# Fitting an antibody to the helices of a tetratricopeptide repeat protein

A phenylalanine stands out from a helix of the target, a tetratricopeptide repeat protein from Aeromonas caviae, and both chains of the starting antibody Fv gather around its ring. All structures and binding outcomes here are computed, not measured.

Target sequence: GNMYAEGKGEAEDIQQAHAWWRKAAEQGNAEAQFNLGLMYAKGQGVPQDDKQAVIWLRKAAEQGNAEAQFNLGVMY

Starting design: VH: QVQLVESGGGVVQPGRSLRLSCAASGFTFSDANMHWVRQAPGKGLEWVAVILSKKGATYSVDSVKGRFTISRDNSKNTLFLQMNSLRAEDTAVYYCAKLYLKIPGDGDEDVWGQGTTVTVSS VL: QSVLTQPPSVSAAPGQKVTISCSGSSSLILYAFVSWYQQLPGTAPKLLIYDDTKRLSGIPDRFSGSKSGTSTTLGITGLQTGDEADYYCGTVDSSKKRFVFGGGTKLTVL

The predicted pose of the binder on its target:
Amino acid sequence: GNMYAEGKGEAEDIQQAHAWWRKAAEQGNAEAQFNLGLMYAKGQGVPQDDKQAVIWLRKAAEQGNAEAQFNLGVMY
Amino acid sequence: QVQLVESGGGVVQPGRSLRLSCAASGFTFSDANMHWVRQAPGKGLEWVAVILSKKGATYSVDSVKGRFTISRDNSKNTLFLQMNSLRAEDTAVYYCAKLYLKIPGDGDEDVWGQGTTVTVSS
Amino acid sequence: QSVLTQPPSVSAAPGQKVTISCSGSSSLILYAFVSWYQQLPGTAPKLLIYDDTKRLSGIPDRFSGSKSGTSTTLGITGLQTGDEADYYCGTVDSSKKRFVFGGGTKLTVL
């Protein structure tokens, strides 16, 4: 889930969470790749983009992230 | 016309097995993720399992793991649910479903069968 | 007890508006895609709303979905007696790799 957004200024917390997850995802962190994929699928912190969502979810799934494998399979 | 028809329900004693079938028509079955959803008498909906179109990966709720197996035969457009070691709490109407979750898809809709009743009682 | 919370029942007069809430954790609501289903008495459920707010083709625009934080709402305006049904929210529960329905809400049209 979102490490920082719990009933607070959601827009600012979501932007901070996106920046943090993007940095980790680009460094290969599979959990961050999964979370970034969901952010693109949902349009949270970034404009909604299914193509970007699939790219990041696939990266996480290829690293064995089970949640990414499930989400990619059932939604895309 | 798109259709799902379940069969195989019945009355059985605890510990016994049943195999449910779901015949599909009117859509490309092999491209669809297929689900089982159940509803106990007077209760709400409970998702049971899915089998994916790609590679046939399966997922199910914890309460049925080790007892229920979802499977499919794409050559016969048929979905199955093998239910072993049945318990009273498995008593429900079982629906076969093609759930529309989320992807920009061309005209896909949820499709549900009419349900088949499984009663597990002594 | 479902991890998605809905009121057990709601009621309103014909022509009025009713709302049905569905709440849960951030991972089940805020960071997931909420669907709404209608189950008329004695029938299988049918999808009304997907992806939080999108109406399925053929569903009248008097049905609407909205989301705020960890709460999502189905709205029905111009209530008709034929709308008497059970209504369920549903989401993908990524951590448990399952789909989850709310406990359901019985709508009575007085």
């Amino acid at each position: 889930g979102n490490m920082y957004a719990e009933g607070k200024g959601e827009a600012e917390d979501i932007q901070q969470a996106h920046a943090w997850w993007r940095k980790a995802a680009e460094q290969g962190n599979a959990e961050a790749q999964f979370n970034l994929g969901l952010m693109y699928a949902k349009g949270q912190g970034v404009p909604q983009d299914d193509k970007q969502a699939v790219i990041w979810l696939r990266k996480a799934a290829e690293q064995g992230n089970a949640e990414a494998q499930f989400n990619l399979g059932v939604m895309y | 016309q798109v259709q799902l028809v379940e069969s195989g329900g019945g009355v059985v004693q605890p510990g016994r097995s049943l195999r449910l079938s779901c015949a599909a028509s009117g859509f490309t079955f092999s491209d669809a993720n297929m689900h089982w959803v159940r509803q106990a008498p007077g209760k709400g909906l409970e998702w049971v399992a899915v089998i994916l179109s790609k590679k046939g990966a399966t997922y199910s709720v914890d309460s049925v793991k080790g007892r229920f197996t979802i499977s499919r035969d794409n050559s016969k457009n048929t979905l199955f649910l093998q239910m072993n070691s049945l318990r009273a709490e498995d008593t429900a109407v079982y629906y076969c479903a093609k759930l529309y979750l989320k992807i920009p898809g061309d005209g896909d809709e949820d499709v549900w069968g009419q349900g088949t009743t499984v009663t597990v009682s002594s | 007890q479902s991890v998605l919370t809905q009121p057990p029942s709601v009621s309103a007069a014909p022509g009025q508006k009713v709302t049905i809430s569905c709440s849960g954790s951030s991972s089940l609501i805020l960071y997931a895609f909420v669907s709404w289903y209608q189950q008329l008495p004695g029938t299988a459920p049918k999808l009304l709303i997907y992806d939080d707010t999108k109406r399925l083709s053929g569903i009248p625009d008097r049905f609407s979905g909205s989301k705020s934080g960890t709460s999502t709402t189905l709205g029905i305006t111009g209530l008709q007696t034929g709308d008497e049904a059970d209504y369920y929210c549903g989401t993908v529960d990524s951590s448990k790799k399952r789909f989850v329905f709310g406990g359901g809400t019985k709508l009575t049209v007085l």

Antibody residues carry HC for the heavy chain or LC for the light chain, numbered sequentially along each sequence; residues without a prefix belong to the target. Each round mutates the incumbent, the best design so far, and is judged against it. The starting design holds that place first, and only mutations from a winning round carry forward.

## Round 1: HC Y59P and LC A32W

HC Y59 in CDR-H2 rests against the target's F70, while the backbone of LC A32 in CDR-L1 hydrogen-bonds to K42. Are proline and tryptophan at these positions likely to hurt the interaction?

Yes, predicted binding falls sharply, and no reliable pose emerges. Proline may distort the backbone, or tryptophan may be too bulky, but their effects cannot be separated.

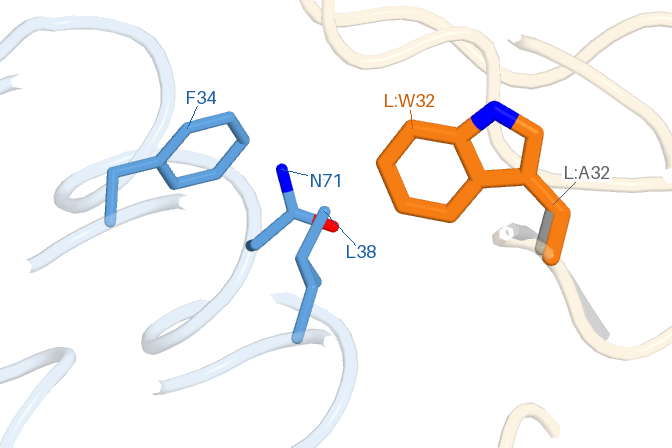
LC A32W, laid onto the incumbent's pose, with the old side chain gray, the new one orange and target residues F34, L38 and N71 blue. Each close-up shows one of several predicted models, with close polar atoms joined by dashes; only those that persist from model to model count as bonds in the text.

## Round 2: HC L52N

HC L52 in CDR-H2 lies against G73 and V74. Would an asparagine variant bind better or worse than the incumbent?

Far worse, by prediction, with no dependable placement on the target. Glycine and valine offer a largely nonpolar patch, which probably suits leucine better than a polar amide of similar size.

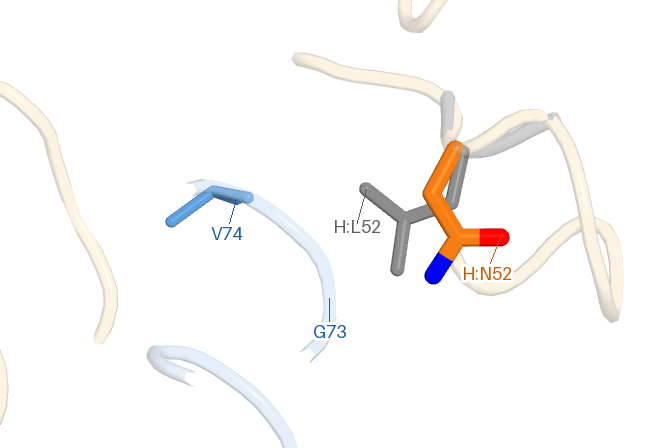
HC L52N, overlaid on the incumbent's pose beside target residues G73 and V74.

## Round 3: LC L30E and LC K97R

LC L30 in CDR-L1 only grazes K42 and Q44, while LC K97 in CDR-L3 leans on A66 and F70. Is there any binding penalty for making them glutamate and arginine?

Yes, a large one is predicted, and the pose becomes uncertain. Arginine keeps lysine's charge but ends in a broader group that may fit poorly, though this pair alone cannot assign blame.

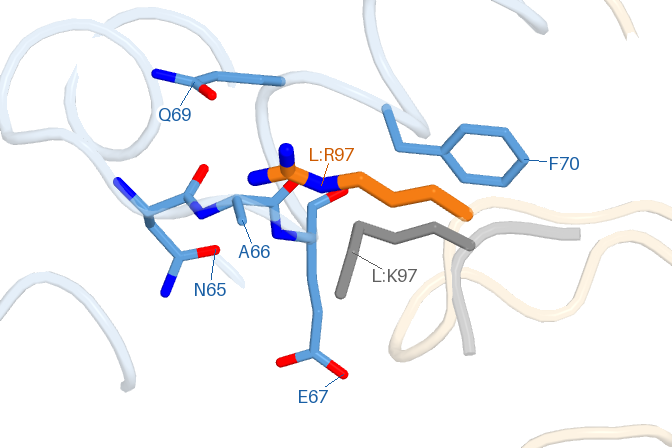
LC K97R, overlaid on the incumbent's pose near target residues A66, E67 and F70.

## Round 4: LC L30E

LC L30 has only its glancing contact with K42 and Q44. Is glutamate here, on its own, likely to hurt?

Yes, modelled binding weakens, and no trustworthy pose results. The nearby positive K42 evidently does not make an acid welcome. The loss is smaller than in round 3, suggesting that LC K97R adds harm of its own there.

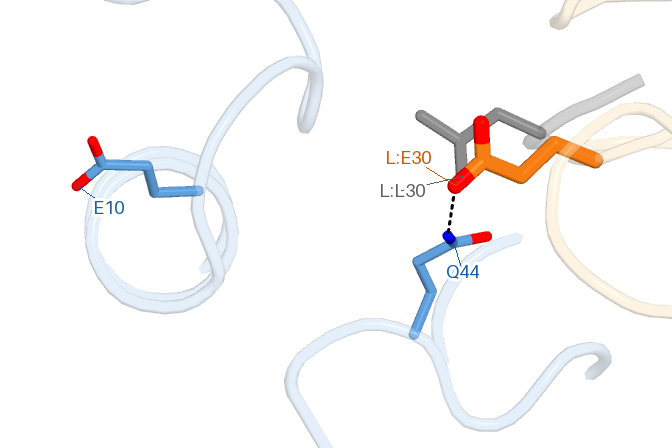
LC L30E with target residues E10 and Q44.

## Round 5: HC K102E and LC S94Y

HC K102 in CDR-H3 forms a salt bridge with D50, and LC S94 in CDR-L3 hydrogen-bonds to N71. Would a variant with glutamate and tyrosine bind better or worse?

Much worse, according to the prediction, which settles on no firm pose. Glutamate could repel D50, and tyrosine could overfill the space serine occupies. Either might explain the loss.

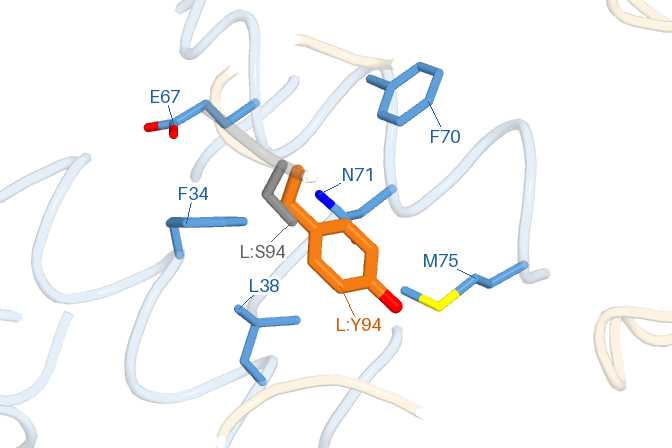
LC S94Y, overlaid on the incumbent's pose among target residues including F34, E67, F70 and N71.

## Round 6: LC S94D

LC S94 offers N71 a small, neutral hydrogen-bonding partner. Does aspartate bring any penalty?

Yes, a heavy computed penalty, with no convincing pose. The target's E67 is close to this loop, so charge repulsion is a plausible cause, as is the cost of stripping water from a carboxylate.

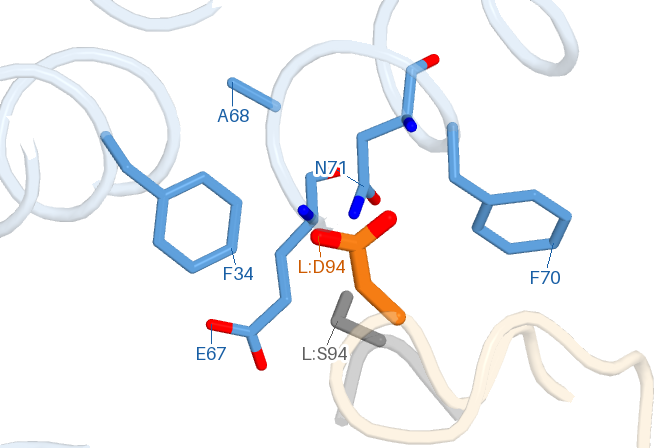
LC S94D, overlaid on the incumbent's pose near target residues F34, E67, F70 and N71.

## Round 7: LC V92L

LC V92 in CDR-L3 sits against F70. Is lengthening it to leucine likely to hurt the interaction?

No, it is predicted to help, and this variant becomes the incumbent. Leucine keeps the F70 contact and also reaches V74 and M75; elsewhere, the backbone of LC L30 gains a hydrogen bond to Q44. The longer side chain probably covers this hydrophobic helix face more completely.

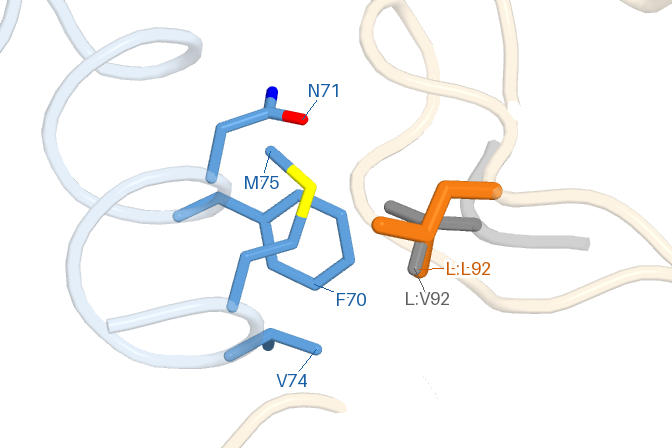
LC V92L with target residues F70, N71, V74 and M75.

## Round 8: HC N33H

In the incumbent, HC N33 in CDR-H1 hydrogen-bonds to the backbone of G73 and V74. Would a histidine variant bind better or worse?

The prediction is far worse. Histidine touches both residues but bonds only to the G73 backbone. HC P104 also loses contact with D50, and LC L30 its bond to Q44, so the larger ring may nudge the wider interface out of alignment.

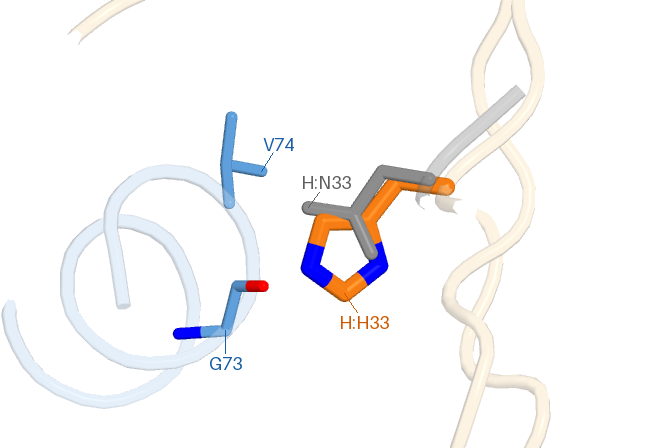
HC N33H with target residues G73 and V74.

## Round 9: LC D93L

LC D93 in CDR-L3 makes only marginal contact with F70. Is there any cost to placing leucine here?

Yes, a steep predicted cost, and the pose is no longer well defined. Direct contacts do not explain this. The aspartate may help shape the loop that presents LC L92 and LC S94.

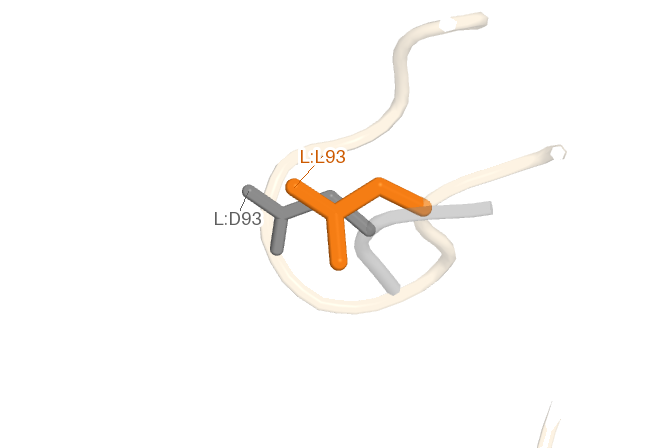
LC D93L, with no target residue close enough to be drawn.

## Round 10: HC K54F

HC K54 in CDR-H2 hydrogen-bonds to the backbone of Y76, the last residue of the target sequence. Is phenylalanine likely to hurt?

Yes, binding is expected to weaken. The ring finds no consistent contact with the target, and its inability to replace lysine's hydrogen bond probably accounts for the loss.

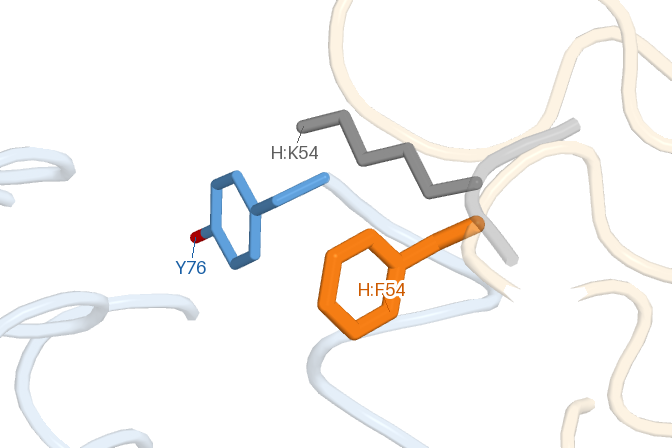
HC K54F with target residue Y76.

## Round 11: HC K54I and LC S94N

HC K54 bonds to the Y76 backbone, and LC S94 to N71. Would the variant with isoleucine and asparagine bind the target better or worse than the incumbent?

Far worse in the model, which also adopts a different pose. Isoleucine meets V74, while asparagine lies against A66, Q69 and F70, hydrogen-bonding to Q69 and the F70 backbone. These contacts apparently fail to make up for the original arrangement, though neither mutation can be singled out.

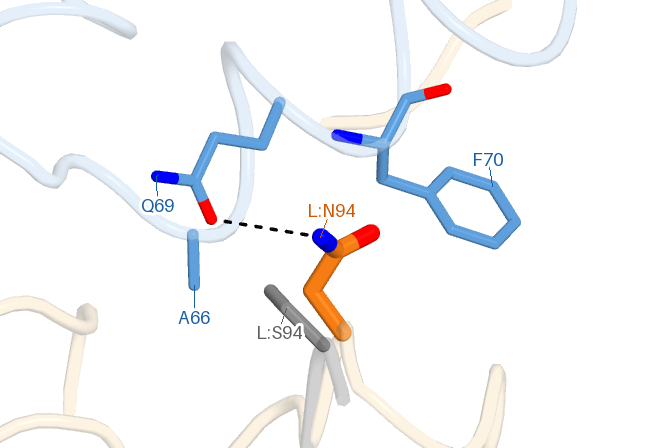
LC S94N with target residues A66, Q69 and F70, the incumbent laid onto the new pose.

## Round 12: LC A32M

In the incumbent, LC A32 merely brushes K42. Does methionine carry any binding penalty?

None; it brings a predicted gain and joins LC V92L in the incumbent. Methionine reaches L38, and LC S94 picks up contact with E67. A flexible, nonpolar side chain seems to span a gap that alanine leaves open.

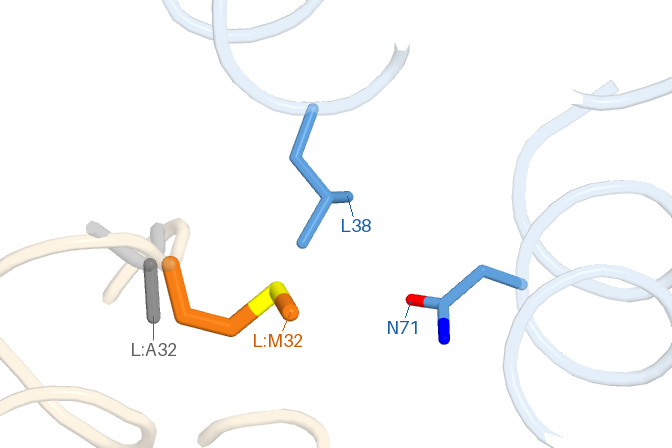
LC A32M with target residues L38 and N71.

## Round 13: HC K102Y and LC M32N

HC K102 pairs with D50 and touches M75, while LC M32 rests on L38. Are tyrosine and asparagine likely to hurt?

Yes, predicted binding drops greatly. Tyrosine hydrogen-bonds to Q48, D50 and the A41 backbone, and lies against D50, M75 and Y76. LC N32 bonds to K42 through its own backbone, and LC S94 loses E67. Giving up the salt bridge, the L38 contact or both may outweigh the new hydrogen bonds.

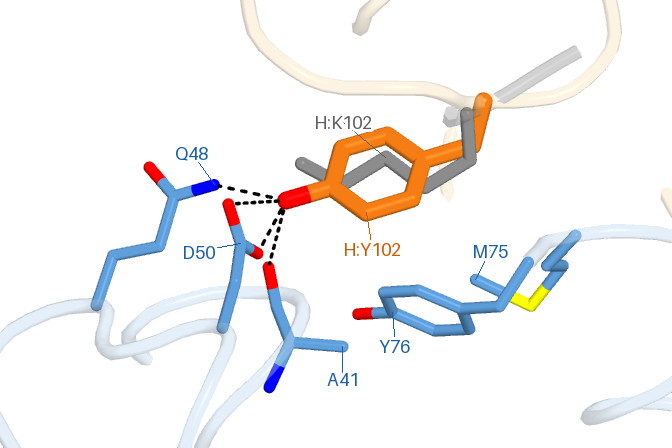
HC K102Y with target residues A41, Q48, D50, M75 and Y76.

## Round 14: LC L30Y and LC R98A

In the incumbent, LC L30 skims K42 and Q44, and LC R98 in CDR-L3 scarcely reaches F70. Would a variant with tyrosine and alanine bind better or worse?

Better, by prediction, and both mutations carry forward. Tyrosine settles against I14 and Q44, hydrogen-bonding to Q44 through both side chain and backbone. Neighboring LC Y31 gains packing and a hydrogen bond with H18, although HC P104 loses D50. LC A98 stays peripheral. The contacts point toward the tyrosine, but removing the arginine could also contribute.

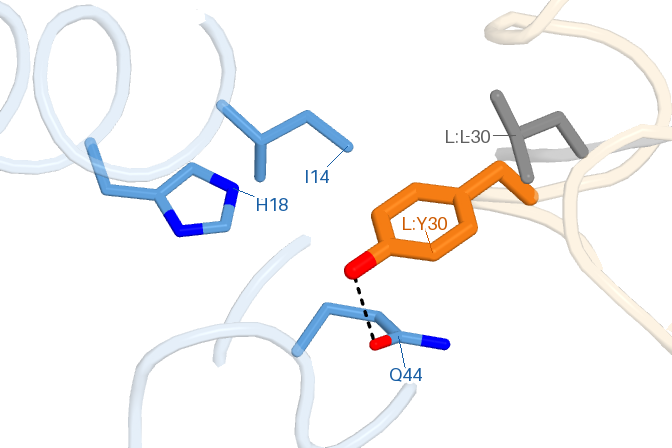
LC L30Y with target residues I14, H18 and Q44.

## Round 15: LC Y31L and LC M32Y

LC Y31 hydrogen-bonds to H18 and nestles against H18, W21 and Q44, while LC M32 contacts L38. Is there any penalty for making them leucine and tyrosine?

Yes, a penalty is predicted. LC L31 only grazes K42, whereas LC Y32 meets L38, A41 and K42 and bonds to N71. Among other shifts, LC Y30 gains K42 but loses its side-chain bond to Q44, and LC F33 trades A41 and K42 for Y76. The new ring may displace its neighbors without replacing what LC Y31 provides.

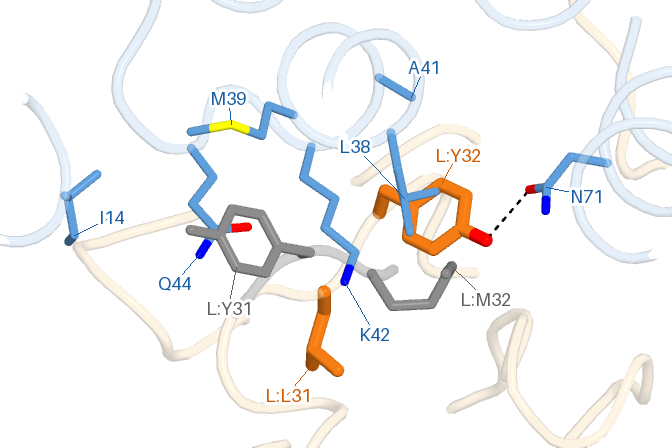
LC M32Y and LC Y31L with target residues including L38, A41, K42, Q44 and N71.

## Round 16: LC K97L

LC K97 lies across A66 and F70. Is leucine likely to hurt the interaction?

Yes, severely in the prediction, which yields no credible pose. A nonpolar contact does not guarantee that a nonpolar replacement fits. Taken with round 3, this suggests that lysine's slender shape and charged tip together suit the site.

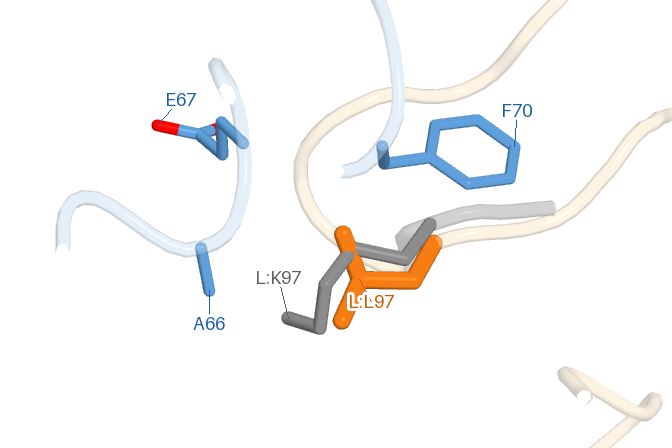
LC K97L, overlaid on the incumbent's pose beside target residues A66, E67 and F70.

## Round 17: HC K54W

HC K54 still donates its hydrogen bond to the Y76 backbone. Would a tryptophan variant bind better or worse?

Computed binding is far worse. Tryptophan makes no lasting target contact, and LC S94 loses F34, although HC P104 regains D50. As with phenylalanine and isoleucine, the backbone bond disappears, suggesting that hydrophobic bulk is no substitute for a flexible donor.

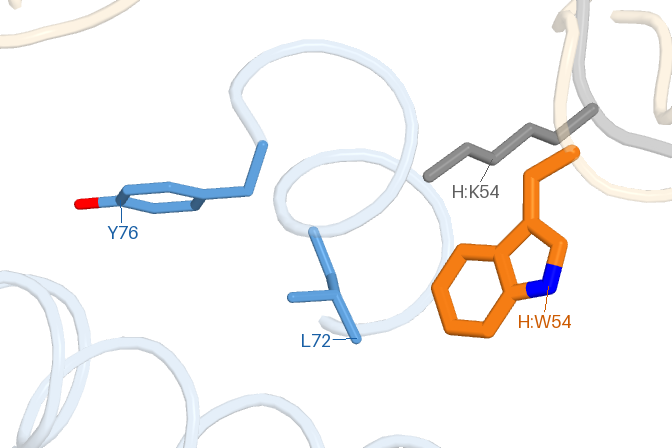
HC K54W with target residues L72 and Y76.

## What this target wants from a binder

The best design is the round 14 variant, carrying LC L30Y, LC A32M, LC V92L and LC R98A. It is predicted to bind far better than the start, with a confidently modelled interface.

Final design: VH: QVQLVESGGGVVQPGRSLRLSCAASGFTFSDANMHWVRQAPGKGLEWVAVILSKKGATYSVDSVKGRFTISRDNSKNTLFLQMNSLRAEDTAVYYCAKLYLKIPGDGDEDVWGQGTTVTVSS VL: QSVLTQPPSVSAAPGQKVTISCSGSSSLIYYMFVSWYQQLPGTAPKLLIYDDTKRLSGIPDRFSGSKSGTSTTLGITGLQTGDEADYYCGTLDSSKKAFVFGGGTKLTVL

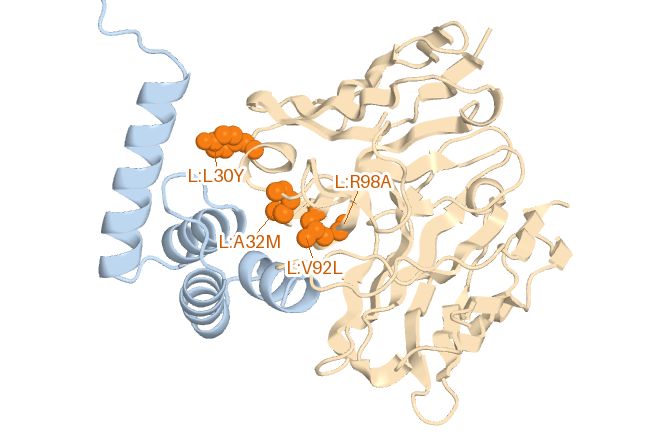
The final complex, with the target pale blue, the binder pale orange and side chains that differ from the start as orange spheres.

The predictions favor nonpolar side chains that reach the target's helices: leucine at LC 92 for F70, V74 and M75, methionine at LC 32 for L38, and leucine at HC 52 for G73 and V74. HC Y59 and LC K97 flank F70, while LC F33 covers A41, K42 and M75. Tyrosines at LC 30 and LC 31 combine packing with hydrogen bonding around I14, H18, W21 and Q44.

Among polar contacts, they favor serine at LC 94 for N71, with asparagine at HC 33 and lysine at HC 54 for the target's backbone. LC D51 and LC D52 form salt bridges with K42, though neither is varied. LC D93 and HC K102 also seem worth keeping, although neither is a main contact in the final model and the lysine is only changed alongside another residue.

The predictions argue against acids at LC 30 or LC 94, hydrophobic replacements at HC 54 or LC 93, asparagine at HC 52, histidine at HC 33, and leucine or probably arginine at LC 97. Overall, they reward extending lightly engaged side chains toward nearby nonpolar surface while leaving established polar contacts intact.